# Antibody variants against an RHS repeat protein

The target is an RHS repeat domain-containing protein from Gammaproteobacteria.

Target sequence: NSGNTIHYVLDNAGNRLKEDTLDAGGTLRRTLARTFNTLGQLTALKDAGNHATGFAYDANGNPQTVTDALQRVTSQQYDPLNRLTEQRGVQGERSYPYDALRNRTQLNDNPASG

Starting antibody Fv, numbered sequentially along its heavy (H:) and light (L:) chains: VH: QVQLQESGPGLVAPSQSLSITCTVSGFSLTDYEVNWVRQPPGKGLEWLGMIDSGGLTAYNSALKSRLSISKDNSKSQVFLKMNSLHTDDTARYYCARQTVDYMDYWGQGTTLTVSS VL: DIVLTQSPASLSASVGETVTITCRASGNVFGKLAWYQQKQGKSPQLLVYSASVLADGVPSRFSGSGSGTQYSLKINSLQPEDFGSYYCQHLFGNPYTFGGGTKLEIK

Predicted structure:
Amino acid sequence: NSGNTIHYVLDNAGNRLKEDTLDAGGTLRRTLARTFNTLGQLTALKDAGNHATGFAYDANGNPQTVTDALQRVTSQQYDPLNRLTEQRGVQGERSYPYDALRNRTQLNDNPASG
Amino acid sequence: QVQLQESGPGLVAPSQSLSITCTVSGFSLTDYEVNWVRQPPGKGLEWLGMIDSGGLTAYNSALKSRLSISKDNSKSQVFLKMNSLHTDDTARYYCARQTVDYMDYWGQGTTLTVSS
Amino acid sequence: DIVLTQSPASLSASVGETVTITCRASGNVFGKLAWYQQKQGKSPQLLVYSASVLADGVPSRFSGSGSGTQYSLKINSLQPEDFGSYYCQHLFGNPYTFGGGTKLEIK
């Protein structure tokens, strides 16, 4: 209907290594490339113009950091139940307290201390 | 079979402009990215910039104001232009095809000498 | 910009020896690191991509490893054709950069 097409490059496990969206005239409208580690976790994205985002994980497989193309890092920390407890970045930190029923009780926003 | 071949002027005077053409075969410029890399005599490799399959570009930060990369998909050609040449721009200039994570095919390179 | 520091800058070794070249990045490159071999007068040729994956046709005596900011290329049982220069390169974000190179010479 729209005339757009999507072209994929896959690895042997079926992960989408490259995804290009072209319009009916063949003009590239969107491009995305993905990198996976040996555990199958996404470790990097690249979009048009060589803009990249990196991802790291803790030993339990929780997302631990997100790194942008300027090397600015947002980090996440988790409790032993793998619940997000803190997020830190250039803009500041946020914390996520939990009660015994695993519900988030409030959002604490603490601007970056510099 | 995949091939890239650079062609350029060889010798250019300082303050003039460089135009180098990379002619490719065995693949489509709509499917792959192309990078430009140079190597001054006796020195290491320096990335200059790239053009992606959709025609968007990225450049070496120090050279960005002097560089322009473009392409003609129908002619299978990628163009490198560099303004305001200096003798330090003397180098061998390569184009290289990139897939997601690497530059797998390189041209043989063309030498540019900047001299009065 | 991410700076890649290769060590050593030059290395002498004999046929049959095992050598290791290191590449340290000034910021995380998330395994988006390639190794190239360049023989004198020739274009670079891809050896390893994604830190540890051998390119097609590359002998198994080559291996790459590393993550984050620390990477290495190991060459087991050197052959006469392995002498030349080696470069690491990251492909995480703009700009891409190369390491300064390692010249591997026959002893």

All structures and effects on binding here are computed predictions, not measurements.

## Variant 1

Good or bad for binding: alanine in place of L:Lys32 and tyrosine in place of L:Leu91?

Prediction: Very good. The starting antibody has no reliable placement on the target. Now L:Ala32 grazes the target's Thr35, and L:Tyr91 grazes Thr35 and Lys46. Removing a positive charge near Lys46 may help, but neither substitution is tested alone. This becomes the working design.

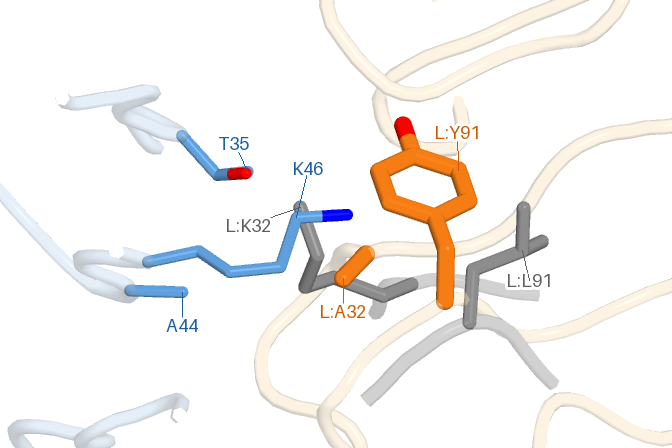
L:Ala32 and L:Tyr91 near Thr35 and Lys46, with old side chains gray, new ones orange and target residues blue. Throughout, dashed lines are the polar contacts of just the one model drawn; the text goes by what most predictions agree on, which may be fewer bonds.

## Variant 2

What does asparagine in place of H:Glu33 do to target engagement?

Prediction: Probably weakens it. The glutamate forms a salt bridge with the target's Lys18, whereas the shorter, neutral asparagine only brushes Asn50. Losing the charge pair likely explains the drop.

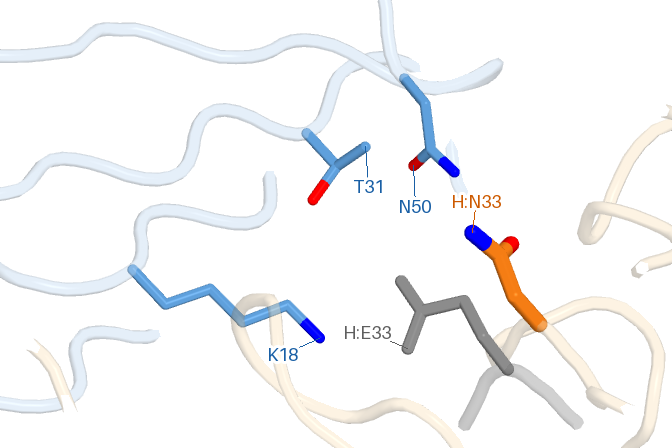
Asparagine replacing H:Glu33, with target Lys18, Thr31 and Asn50.

## Variant 3

Do threonine in place of H:Asp52, proline in place of H:Ser53 and serine in place of H:Asp101 make a better binder?

Prediction: No, a comparable one. H:Thr52 still skims the target's Ala48, and H:Pro53 sits more firmly against Leu28. H:Ser101 trades a salt bridge to Lys46 for a hydrogen bond, while H:Leu56 slips off Ala48. Gains and losses may cancel, and the working design stays.

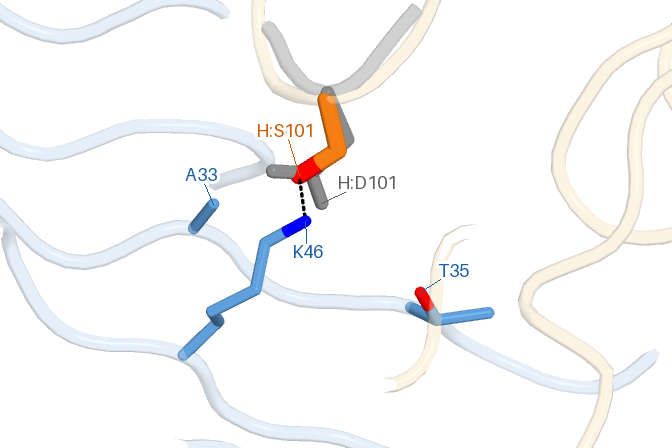
Serine replacing H:Asp101, with target Ala33, Thr35 and Lys46.

## Variant 4

Might tryptophan in place of L:Phe30 make this a weaker binder?

Prediction: Yes, much weaker. The phenylalanine, in CDR-L1, lies against the target's Thr43, Gly54, Phe55 and Thr67, with a backbone hydrogen bond to Thr43. With tryptophan, no dependable complex emerges, suggesting that the larger ring does not fit.

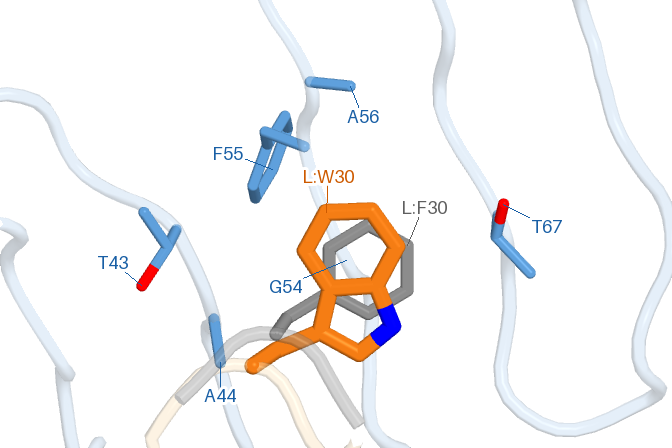
Tryptophan replacing L:Phe30, with target Thr43, Gly54, Phe55 and Thr67.

## Variant 5

Do lysine in place of H:Glu33 and tryptophan in place of L:Phe92 compromise binding?

Prediction: Yes, severely. The antibody can no longer be placed reliably. Lysine puts a like charge where glutamate pairs with the target's Lys18, and tryptophan enlarges a ring resting on Ala44, Ala52, Thr53 and Gly54. Either could be responsible.

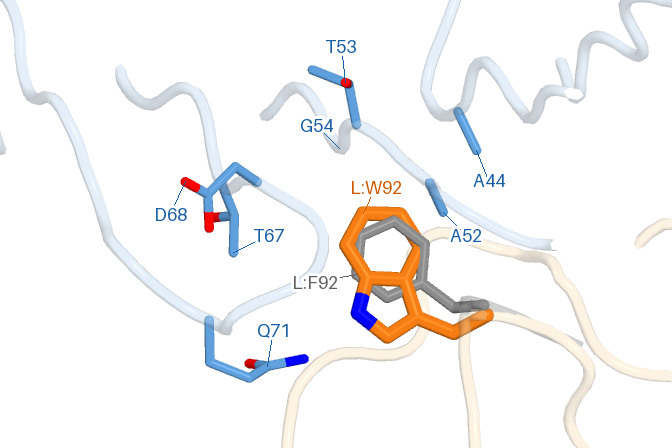
Tryptophan replacing L:Phe92, with target Ala44, Ala52, Thr53 and Gly54.

## Variant 6

Good or bad for binding: arginine in place of L:Gly93 and histidine in place of L:Asn94?

Prediction: Bad. Arginine presses on the target's Ala52, which glycine only skims, and histidine holds Asn50 through a backbone hydrogen bond. The antibody also repositions, gaining polar links to Lys18, Asp20 and Thr35. These apparently cannot repay the loss of H:Val100's contact with Val9, H:Asp101's salt bridge to Lys46 and L:Phe30's hydrogen bond to Thr43.

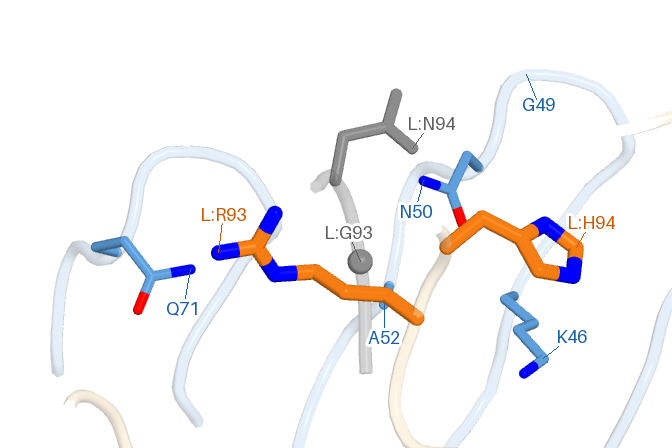
L:Arg93 and L:His94, with target Gly49, Asn50 and Ala52.

## Variant 7

How do phenylalanine in place of H:Leu56 and alanine in place of L:Phe30 affect engagement?

Prediction: It is probably far weaker. No trustworthy binding arrangement remains. Alanine removes the ring covering the target's Gly54 and Phe55, a plausible cause, though the extra bulk where H:Leu56 meets Ala48 could also contribute.

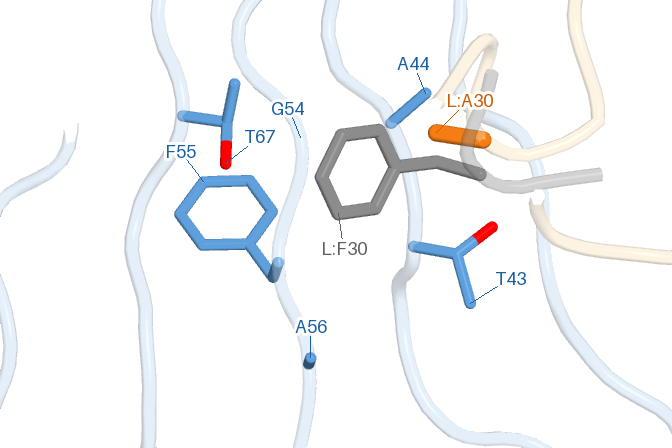
Alanine replacing L:Phe30, with target Thr43, Gly54, Phe55 and Thr67.

## Variant 8

Is the variant with phenylalanine in place of L:Asn94 the better binder?

Prediction: No, it is comparable. Asparagine touches and hydrogen-bonds to the target's Asn50. Phenylalanine keeps the contact and makes a backbone hydrogen bond, so a polar side chain seems optional here. The working design keeps asparagine.

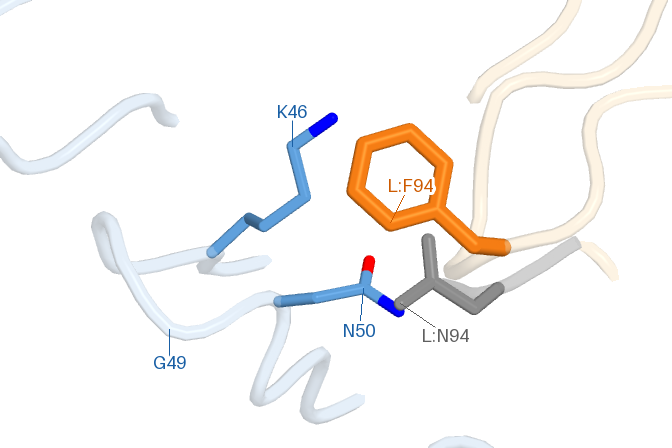
Phenylalanine replacing L:Asn94, with target Lys46, Gly49 and Asn50.

## Variant 9

Might threonine in place of H:Met50, tyrosine in place of L:Asn28 and isoleucine in place of L:Phe92 weaken binding?

Prediction: Yes, greatly. The complex loses its defined arrangement. Beforehand, H:Met50 just reaches the target's Asn50, L:Asn28 makes a backbone hydrogen bond to Gln71, and L:Phe92 covers Ala44 and its neighbours. Swapping that flat ring for a branched side chain is a suspect, but its effect is not isolated.

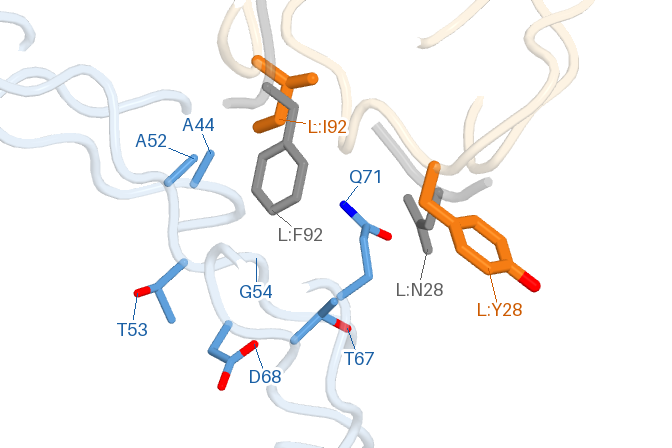
L:Ile92 and L:Tyr28, with target Ala44, Ala52, Gly54 and Gln71.

## Variant 10

Does asparagine in place of H:Val100 compromise binding?

Prediction: Yes, badly. This CDR-H3 valine nestles against the target's hydrophobic Val9 and Leu17. Asparagine gives up both and only grazes Lys18 and Lys46, so the patch appears to need a nonpolar partner.

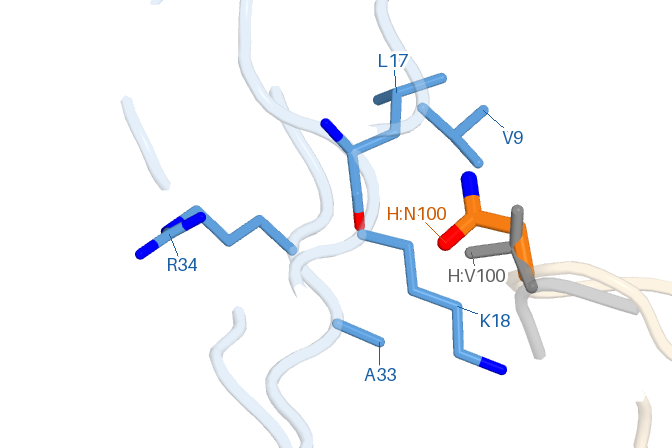
Asparagine replacing H:Val100, with target Val9, Leu17 and Lys18.

## Variant 11

Good or bad for binding: isoleucine in place of H:Val100 and aspartate in place of L:Gly93?

Prediction: Very bad. The antibody finds no convincing position. Isoleucine stays nonpolar but may be too large beside the target's Val9 and Leu17, while aspartate adds bulk and charge near Asn50 and Ala52. Their effects cannot be separated.

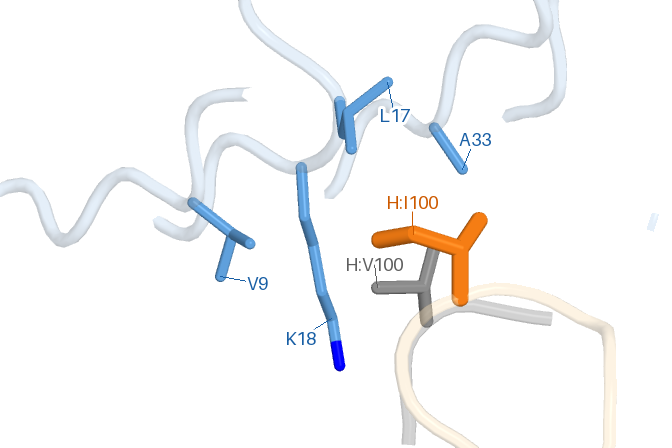
Isoleucine replacing H:Val100, with target Val9, Leu17 and Lys18.

## Variant 12

What does tryptophan in place of H:Tyr102 do to engagement?

Prediction: Probably strengthens it. The tyrosine makes no consistent contact, while tryptophan just reaches the target's Leu17. It may extend the hydrophobic contact beside H:Val100, although so light a touch hardly explains the gain. H:Trp102 joins the working design.

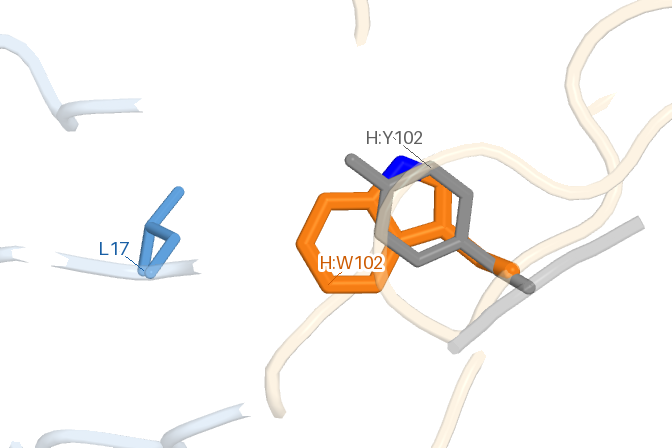
Tryptophan replacing H:Tyr102, with target Leu17.

## Variant 13

Do serine in place of H:Leu56, asparagine in place of L:Val53 and phenylalanine in place of L:Tyr91 make a better binder?

Prediction: No, a worse one. Serine abandons leucine's contact with the target's Ala48. Neither residue at L:53 touches the target consistently, and both at L:91 make a backbone hydrogen bond to Lys46. The lost Ala48 contact is a possible cause, despite firmer contacts from H:Trp102 and L:Asn94.

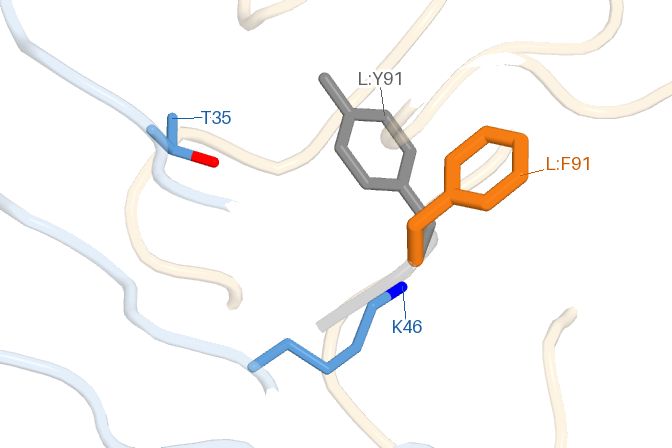
Phenylalanine replacing L:Tyr91, with target Thr35 and Lys46.

## Variant 14

Might tyrosine in place of L:Gly93 make this a weaker binder?

Prediction: Yes, weaker. Glycine lightly touches the target's Asn50 and Ala52. Tyrosine instead leans on Gln71, and H:Asp101 gains contact with Lys46, so contacts do not explain the drop. The arginine and aspartate variants also fare worse, hinting that CDR-L3 benefits from glycine's small size or backbone freedom.

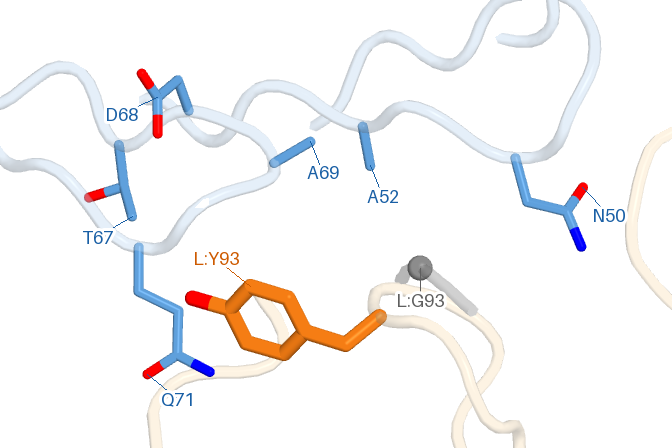
Tyrosine replacing L:Gly93, with target Asn50, Ala52 and Gln71.

## Variant 15

Do isoleucine in place of H:Gly54 and phenylalanine in place of L:Tyr96 compromise binding?

Prediction: Yes, they do. Isoleucine firms up a faint contact with the target's Leu28, and L:Asn94 gains contact with Asn50. Phenylalanine stays against Asn50 but, lacking a hydroxyl, loses the hydrogen bond to Lys46. That loss may be the cause, though replacing the glycine could also strain CDR-H2.

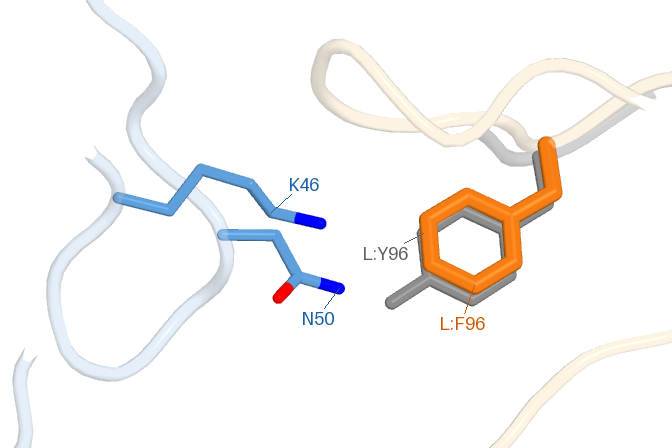
Phenylalanine replacing L:Tyr96, with target Lys46 and Asn50.

## Variant 16

Good or bad for binding: methionine in place of L:Ala32?

Prediction: Bad. Alanine only grazes the target's Thr35, while methionine reaches Ala44 and Lys46. L:Asn94 gains a hold on Asn50, but L:Phe30 loses its packing against Thr43 and L:Phe92 leaves Ala44. The longer side chain seems to crowd both rings.

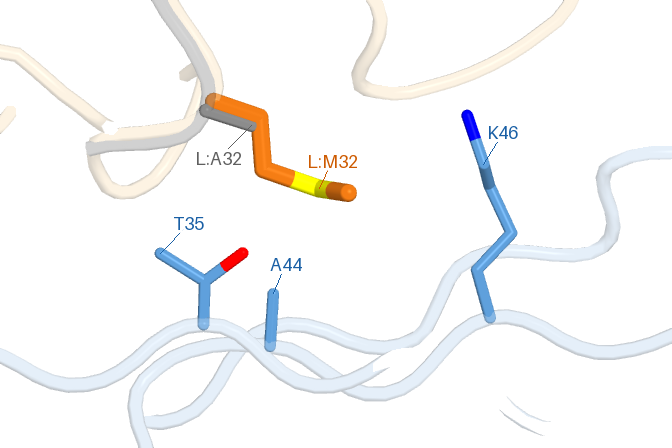
Methionine replacing L:Ala32, with target Thr35, Ala44 and Lys46.

## Variant 17

How do arginine in place of H:Asp31, serine in place of H:Asp101 and glutamine in place of L:Tyr91 affect engagement?

Prediction: It is probably stronger. H:Arg31 rests against and hydrogen-bonds to the target's His7, where the shorter aspartate makes no lasting contact. At Lys46, H:Ser101 replaces a salt bridge with a hydrogen bond, and L:Gln91 offers a hydrogen bond in place of tyrosine's backbone one. L:Asn94 also gains a hydrogen bond to Asn50. No single substitution can take the credit, and all are carried forward.

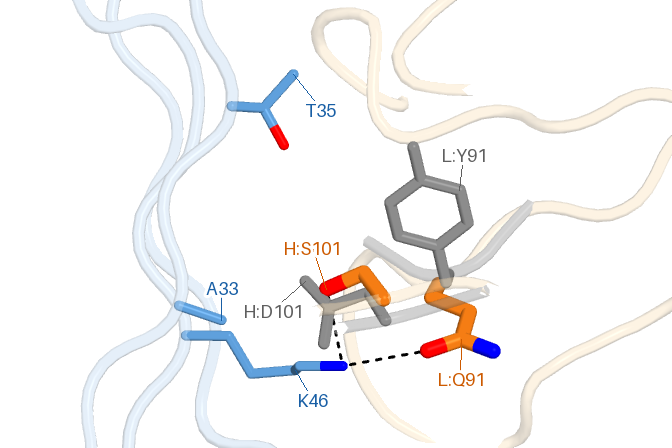
H:Ser101 and L:Gln91, with target Ala33, Thr35 and Lys46.

## What this target wants

Variant 17 is the best design overall, with a confidently modelled interface and far better predicted binding than the start. It carries H:Arg31, H:Ser101, H:Trp102, L:Ala32 and L:Gln91.

Final sequence: VH: QVQLQESGPGLVAPSQSLSITCTVSGFSLTRYEVNWVRQPPGKGLEWLGMIDSGGLTAYNSALKSRLSISKDNSKSQVFLKMNSLHTDDTARYYCARQTVSWMDYWGQGTTLTVSS VL: DIVLTQSPASLSASVGETVTITCRASGNVFGALAWYQQKQGKSPQLLVYSASVLADGVPSRFSGSGSGTQYSLKINSLQPEDFGSYYCQHQFGNPYTFGGGTKLEIK

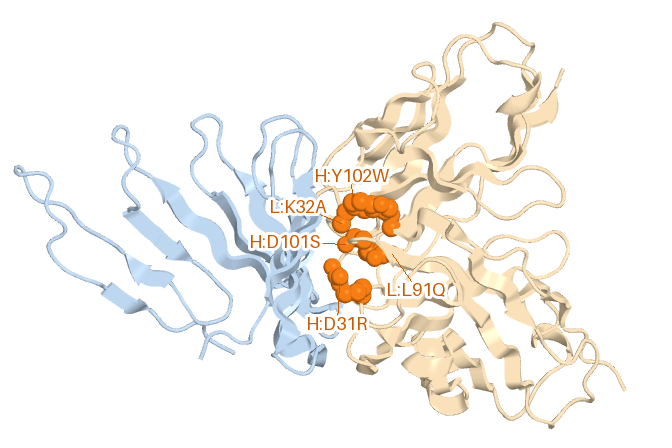
The final complex, target pale blue and binder pale orange, with side chains changed from the start as orange spheres.

The predictions favor phenylalanines at L:30 and L:92, lying across the target's surface around Gly54, with a small residue at L:32 and glycine at L:93 leaving them room. On the heavy chain, they favor compact, nonpolar H:Val100 against Val9 and Leu17, tryptophan at H:102, and negatively charged H:Glu33 opposite Lys18. H:Leu56 on Ala48 and H:Arg31 on His7 also look useful, though neither is tested alone.

The target's Lys46 is well served by neutral hydrogen-bonding partners at H:101, L:91 and L:96, and a salt bridge appears dispensable. L:94, facing Asn50, accepts asparagine or phenylalanine.

The predictions argue against tryptophan at L:30, asparagine at H:33 or H:100, and bulk at L:32 or L:93. Replacing L:Phe92 or removing the L:Tyr96 hydroxyl also looks risky, on evidence from combined substitutions only.